# Reshaping a nanobody's interface with a CopG family regulator

The target was a CopG family transcriptional regulator from Bacillota, possibly a single domain of it: MKLGVVGIIIERDRSVAEKVQTILSENADLIMGRMGIPDKDRGVYVISVIVRGTNERISALTGKLGKLENVKVKSAVTDSDD

The starting binder was a nanobody of 118 residues: QVKLEESGGGLVQAGGSLRLSCAASGSVSIIYEIGWFRQAPGKEREFVADITWDSGDTYYADSVKGRFTIYRDNYKNTVYLQMNSLKPEDTAVYYCNAMRRYTFDFYWGQGTQVTVSS

Modelled complex:
């Protein structure tokens, strides 16, 4: 089991934001919390999610998000006692 | 907990106009952006227009720029989509959609049918 954060930067595009939201909803069991803030100066939406799950599940989530056009994803994960 | 109720859909001839309404109720203070998507039969749902709740900044899909106008009533929790110069390809179910502050969760209305006949 891993615990970590996934940072998601989305170009201001409501269609792309909807796709990101759909992927996050499909993986709701991994997500312990999230925070989204718009950055109007850069024209992006920024989302941070706190995740806990297997390495395979977290990697699949970040992989799906990273395949979307106009989405950048970075993660930092570590081992969990759970 | 935001409830969205659309109205104003119907049948109109090409070149005509319609105004859609979306009344928001419940915890409306959590709305960051509110607007419209549409879905034609057999197609993916597509973005149409939205407005930032507080600032009134608007954004439009290229296919509707110059024909559609989104605006908010300053005294109501209601957003309007004025649709002018309607074309048969605008035929779709139009869904009101709100994006929540801080989580960017989406809230959806039930949809209203717009049919543009030639």
């Amino acid at each position: 089991m891993k615990l970590g954060v996934v940072g998601i930067i989305i170009e201001r595009d409501r269609s792309v934001a909807e796709k990101v939201q759909t992927i996050l909803s499909e993986n709701a069991d991994l997500i312990m919390g999230r925070m989204g803030i718009p950055d109007k100066d850069r024209g992006v939406y920024v989302i941070s999610v706190i995740v806990r799950g297997t390495n395979e599940r977290i990697s699949a989530l970040t992989g799906k998000l990273g395949k979307l056009e106009n989405v950048k994803v970075k993660s930092a994960v570590t081992d969990s006692d759970d | 907990q935001v409830k969205l109720e659309e109205s104003g859909g119907g049948l109109v001839q090409a070149g005509g106009s319609l105004r859609l309404s979306c009344a928001a109720s419940g915890s409306v203070s959590i709305i960051y952006e509110i607007g419209w998507f549409r879905q034609a039969p057999g197609k993916e749902r597509e973005f149409v227009a939205d407005i930032t709740w507080d600032s009134g900044d608007t954004y439009y899909a290229d296919s509707v720029k110059g024909r559609f106008t989104i605006y908010r009533d300053n005294y109501k929790n209601t957003v309007y989509l004025q649709m002018n110069s309607l074309k048969p390809e605008d035929t779709a179910v139009y869904y009101c959609n709100a994006m929540r502050r801080y989580t960017f969760d989406f809230y959806w209305g039930q949809g209203t049918q717009v049919t543009v006949s030639s």

The site spanned a target helix bearing R14, A17, E18 and Q21, the nearby loop residues R12 and K40, and strands bearing R34 to P38 and Y45 to I47. The binder's CDR3 lay against the strands and reached the helix. Its E33 (CDR1) and D50 (CDR2) formed salt bridges with target R12 and R14, while its framework residues F37, R45 and W108 met target E18.

Nothing was tested at the bench, so every structure and every change in binding here is a computed prediction. Residues are numbered sequentially along each chain, without an antibody numbering scheme.

## CDR3 along the target's strands

The first variant combined N97Q and T103F in CDR3. Binder N97 had hydrogen-bonded to target R14, and T103 had rested against target R34. In this variant, predicted recognition of the target was poorer than in the starting design. No reliable bound arrangement emerged, so the new contacts were unknown. Both side chains were larger and may have crowded the loop, but their effects could not be separated.

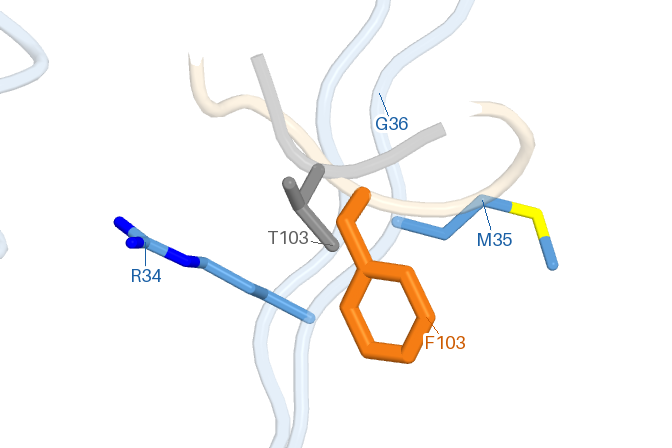
The T103F mutation near target R34, M35 and G36, with the old side chain in gray, the new one in orange and target residues in blue. Dashes in these pictures mark polar contacts in a single prediction; the discussion ignores those that don't recur across predictions.

F104L changed the CDR3 phenylalanine that covered target G36, I37, P38, Y45 and I47, a largely hydrophobic patch. The mutation raised the predicted affinity and was carried forward. Leucine kept contact with G36, Y45 and I47, and its backbone hydrogen-bonded to target Q21. Elsewhere, binder Y59 gained a hydrogen bond to target K40. Although leucine touched less of the patch, its branched shape may have fitted better than a flat ring.

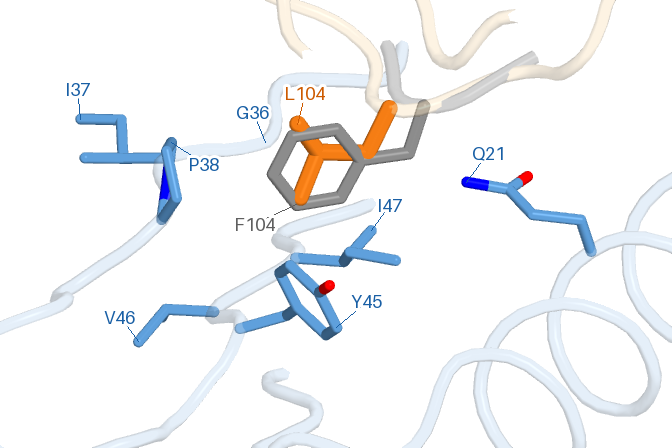
F104L among target Q21, G36, I37, P38, Y45, V46 and I47.

L104F and F106Y were then made together. L104 had occupied the hydrophobic patch, and F106, also in CDR3, had leaned on A17 and E18 of the target helix. Next to the best design so far, this variant was predicted to bind worse. F104 regained target I37 and P38 and kept the backbone bond to Q21, while Y106 added hydrogen bonds to target R14 and E18. Binder T52 and Y59 lost their bonds to target K40. Since leucine had already outperformed phenylalanine at 104, the reversal was a plausible cause, though this pair did not isolate it.

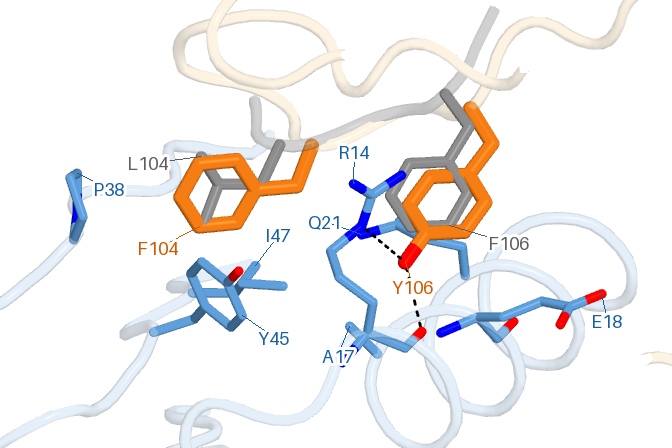
L104F and F106Y with target R14, A17, E18, Q21, P38, Y45 and I47.

Y102G removed a CDR3 side chain from a residue whose backbone hydrogen-bonded to the backbone of target G36. Predicted recognition was about equal to that of the best design so far, and the mutation was set aside. Glycine preserved the bond. Binder F47 gained contact with target S15, while the bonds from T52 and Y59 to target K40 disappeared. A link between main chains needs no particular side chain, which probably made the ring dispensable.

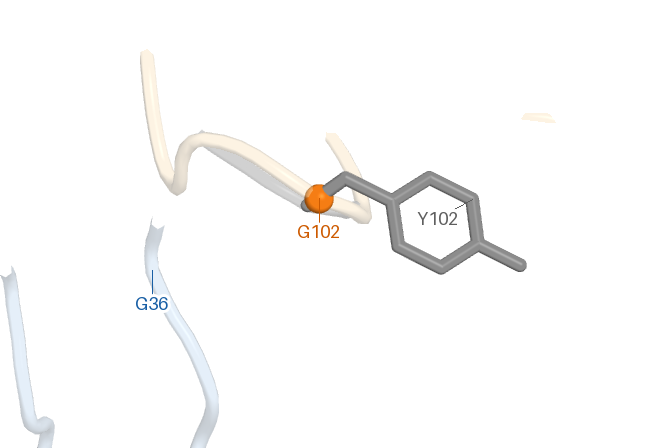
Y102G beside target G36.

L104P came paired with D105N. L104 had supplied hydrophobic packing and the backbone bond to target Q21, and its neighbor D105 had formed a salt bridge with target R34. Together the mutations lowered the predicted affinity sharply, and the complex could not be modelled with confidence. Proline restricts the backbone and lacks an amide hydrogen, while asparagine removes the negative charge facing R34. Either change could have contributed.

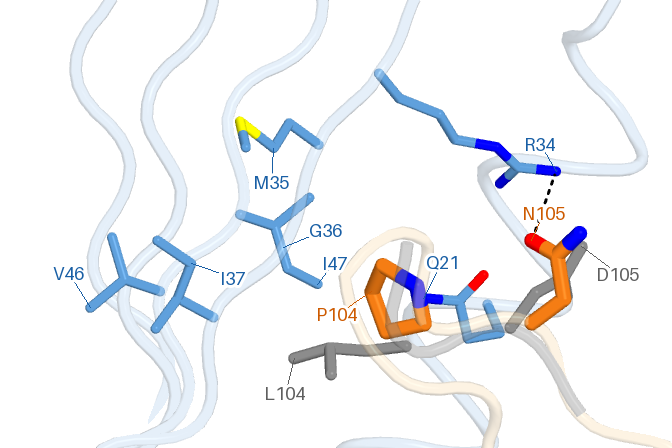
L104P and D105N near target Q21, R34, M35, G36, I37, V46 and I47.

## CDR2 and the hydrophobic residues of CDR3

Y59R and F106L changed two separate areas. In CDR2, Y59 had lain against target R12 and hydrogen-bonded to K40, while F106 had touched target A17 and E18. Compared with the best design so far, this variant was expected to bind about equally well, and it was not kept. R59 hydrogen-bonded to target Y45 and the backbone of R12, but brought positive charge close to R12 and R14. L106 rested on target E18 and Q21. Binder D50 lost its salt bridge to R12, and the bonds to K40 went too. Gains and losses may have cancelled.

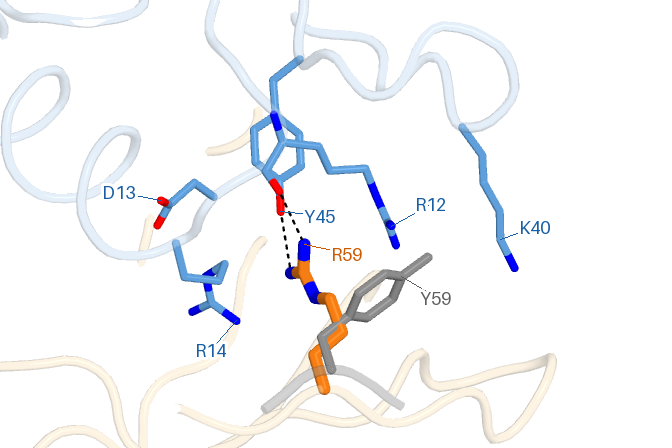
Y59R near target R12, D13, R14, K40 and Y45.

L104G removed the side chain that lay on target G36, Y45 and I47. Predicted recognition was far poorer than in the best design so far, and no dependable binding geometry was found. Glycine can still form backbone hydrogen bonds, but it cannot cover a hydrophobic patch, and it makes a loop more flexible. The leucine side chain therefore seemed to act as an anchor.

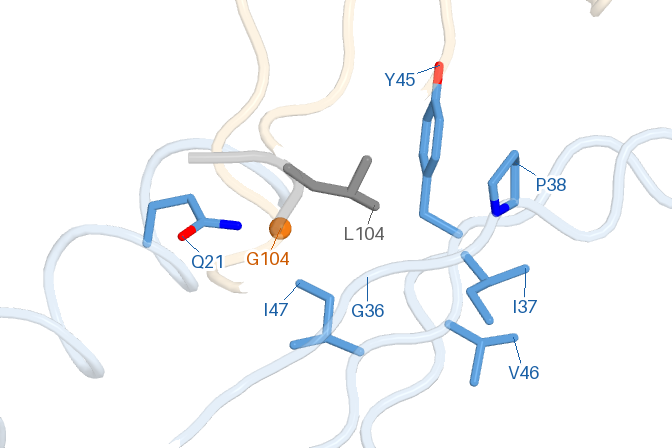
L104G with target Q21, G36, I37, P38, Y45, V46 and I47.

Y102F took just the hydroxyl from the tyrosine whose backbone paired with target G36. It left the predicted affinity essentially unchanged and was not adopted. The backbone bond persisted, although binder Y59 lost its bond to target K40. As with glycine, the result suggested that the tyrosine side chain added little.

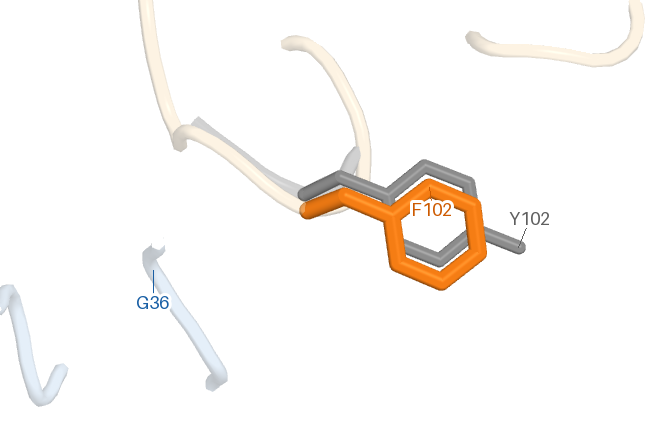
Y102F beside target G36.

## CDR3 around target R34 and the helix

D105E lengthened by one carbon the acidic side chain that formed the salt bridge with target R34. Next to the best design so far, this variant was predicted to bind better, and E105 joined L104 in the design. Glutamate lay against R34 but made no salt bridge in this model. Binder D50 also lost its bridge to target R12, and Y59 its bond to K40. The longer side chain may have suited the spacing, but the contacts did not explain the gain.

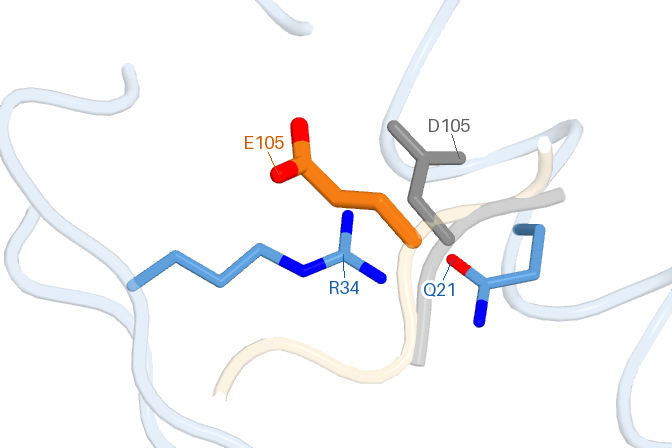
D105E near target Q21 and R34.

T103E placed another acid beside target R34, which the threonine had been touching and hydrogen-bonding through the backbone. Predicted recognition was poorer than in the best design so far. E103 made the same contacts and gained no salt bridge, so the cause was not visible. One possibility was that the loop preferred threonine, whose short, branched side chain favors an extended backbone.

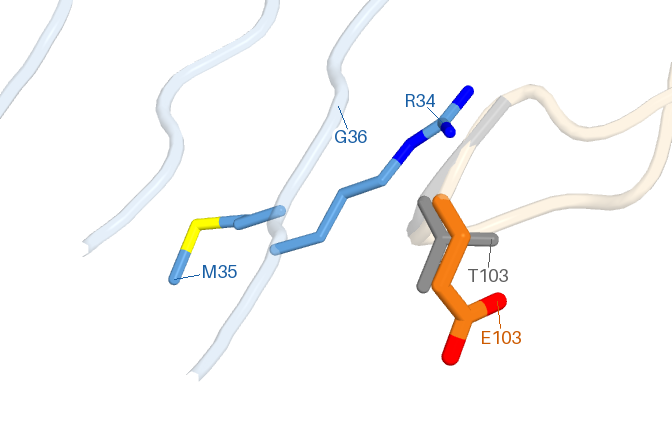
T103E near target R34, M35 and G36.

F106Y, this time alone, added a hydroxyl to the ring lying on target A17, E18 and Q21. The predicted affinity stayed about the same, and phenylalanine was retained. Tyrosine preserved the packing and added hydrogen bonds to target R14, including its backbone, while binder D50 lost its packing against R14. New polar bonds often only repay the cost of displacing water. This result also pointed to L104F as the likelier culprit in the earlier pair.

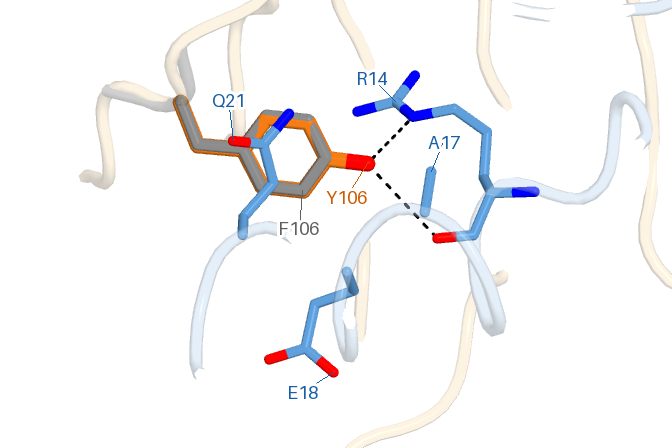
F106Y with target R14, A17, E18 and Q21.

N97T was combined with Y102G. By this stage N97 had no consistent contact with the target, and Y102 still paired with target G36 through its backbone. Against the best design so far, the variant was predicted to bind better, and both mutations were carried forward.

T97 made no consistent contact either, and G102 kept the G36 bond, but their neighbors shifted. Binder T103 and L104 lost backbone bonds to target R34, T103 gained one to Q21, and E105 formed a salt bridge with R34. Binder F37 reached target S15, while T52 lost its bond to K40. The loop had apparently settled differently. Y102G had been neutral in an earlier background and N97T was never tried alone, so the benefit could not be assigned to either.

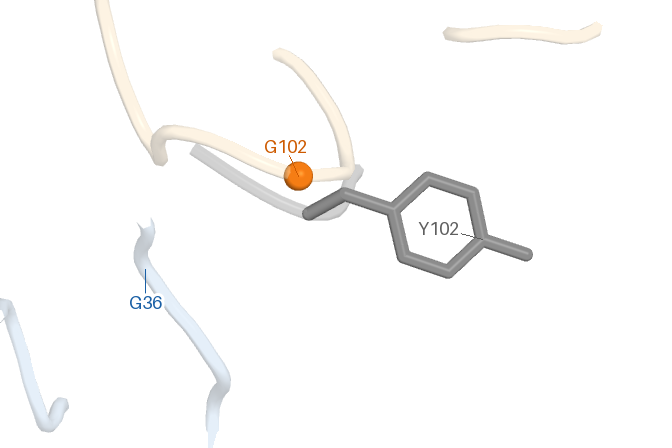
Y102G beside target G36.

## Position 59 and the middle of CDR3

Y59F removed the hydroxyl from the CDR2 tyrosine, which now rested on target R14. Predicted recognition was about equal to that of the best design so far, and tyrosine stayed. Phenylalanine lay against R14 in the same way, suggesting that the hydroxyl was contributing little.

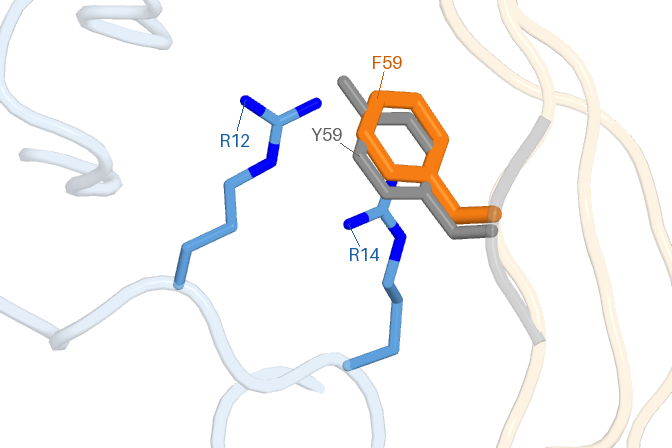
Y59F near target R12 and R14.

L104R replaced the leucine that now covered target G36, I37 and Y45 and bonded through its backbone to Q21. The mutation greatly lowered the predicted affinity, leaving no trustworthy model of the complex. Arginine would have pushed a long, charged side chain into a hydrophobic patch near the target's own R34, probably a poor match in both shape and chemistry.

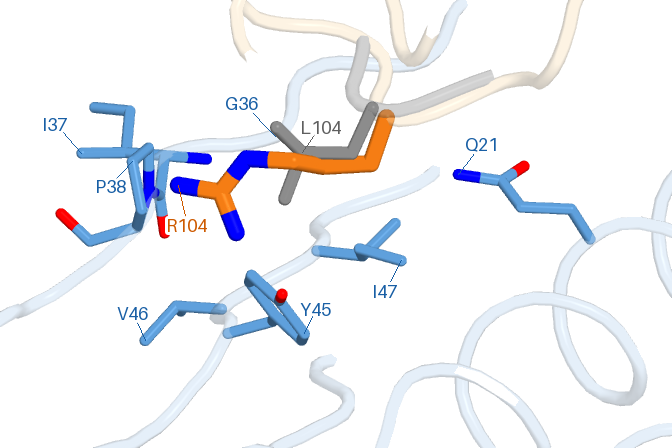
L104R, with the variant laid onto the earlier design's pose, among target Q21, G36, I37, P38, Y45, V46 and I47.

G102E put an acidic side chain on the residue whose backbone paired with target G36. Next to the best design so far, this variant was predicted to bind worse. The G36 bond survived, but binder T103 and L104 lost their backbone bonds to target Q21, and E105 lost its salt bridge. T103 bonded to target R34 instead, and L104 touched I47. Large aromatic residues had been tolerated here earlier, so the charge, or the loss of glycine's freedom in the resettled loop, seemed a likelier cause than size alone.

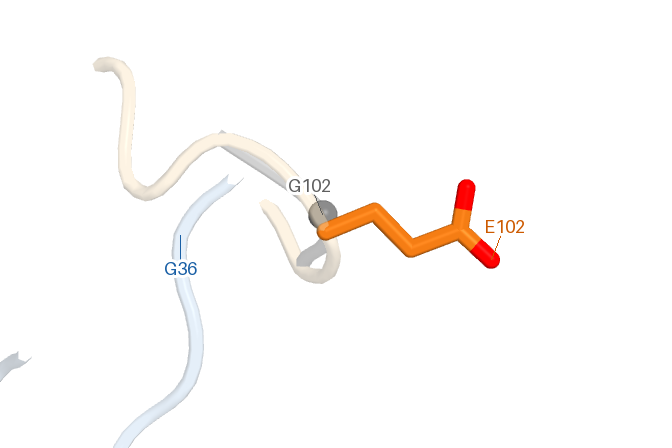
G102E beside target G36.

T103P changed the threonine that touched target R34 and hydrogen-bonded through its backbone to Q21. Predicted recognition was far poorer than in the best design so far. Proline still lay against R34 and made a backbone bond to it, but positions 103 and 104 both lost their bonds to Q21, and E105 lost its salt bridge. G102E had cost the same contacts with a smaller penalty, so proline's rigid ring and missing amide hydrogen probably added strain of their own.

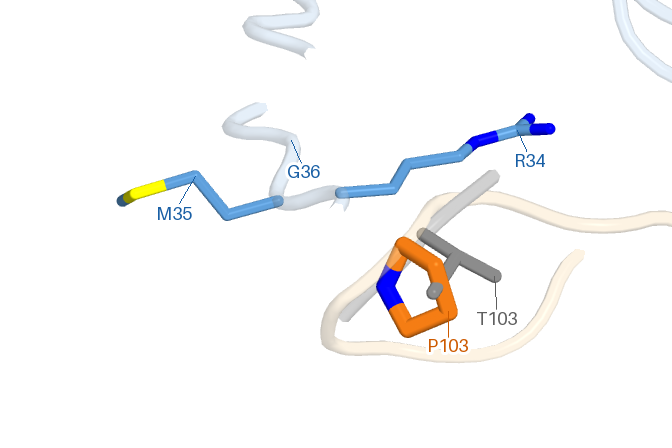
T103P near target R34, M35 and G36.

## What this target wants from a binder

The best design overall carried N97T, Y102G, F104L and D105E, all in CDR3. It was predicted to bind far better than the starting nanobody, with a confidently modelled interface.

Its sequence was: QVKLEESGGGLVQAGGSLRLSCAASGSVSIIYEIGWFRQAPGKEREFVADITWDSGDTYYADSVKGRFTIYRDNYKNTVYLQMNSLKPEDTAVYYCTAMRRGTLEFYWGQGTQVTVSS

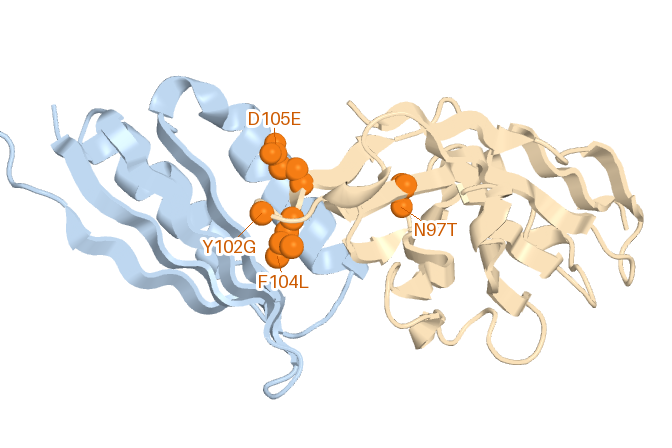
The whole final complex, with the target in pale blue, the binder in pale orange and the side chains that differ from the start as orange spheres.

The predictions favored a medium-sized hydrophobic anchor at binder position 104, over target G36, I37 and Y45. Leucine did better than phenylalanine, while glycine and arginine did far worse. Around it they favored a backbone able to bond with the target: glycine at 102 facing G36, in combination with threonine at 97, and threonine at 103 facing Q21. At 105, beside target R34, they preferred glutamate to aspartate.

Binder positions 59 and 106 were more forgiving, with phenylalanine and tyrosine about equally suited to lying against the target helix. The surrounding charge pairs were never mutated, so their value was untested: binder E33 met target R12 and R14, D50 met R14, R45 met E18, and E44 met K19.

The predictions argued against proline at 103, glutamate at 102 or 103, and a missing or positively charged side chain at 104. Extra hydrogen bonds at the edges brought no clear predicted benefit, and the favored designs were those that changed how CDR3 sat on the target's strands.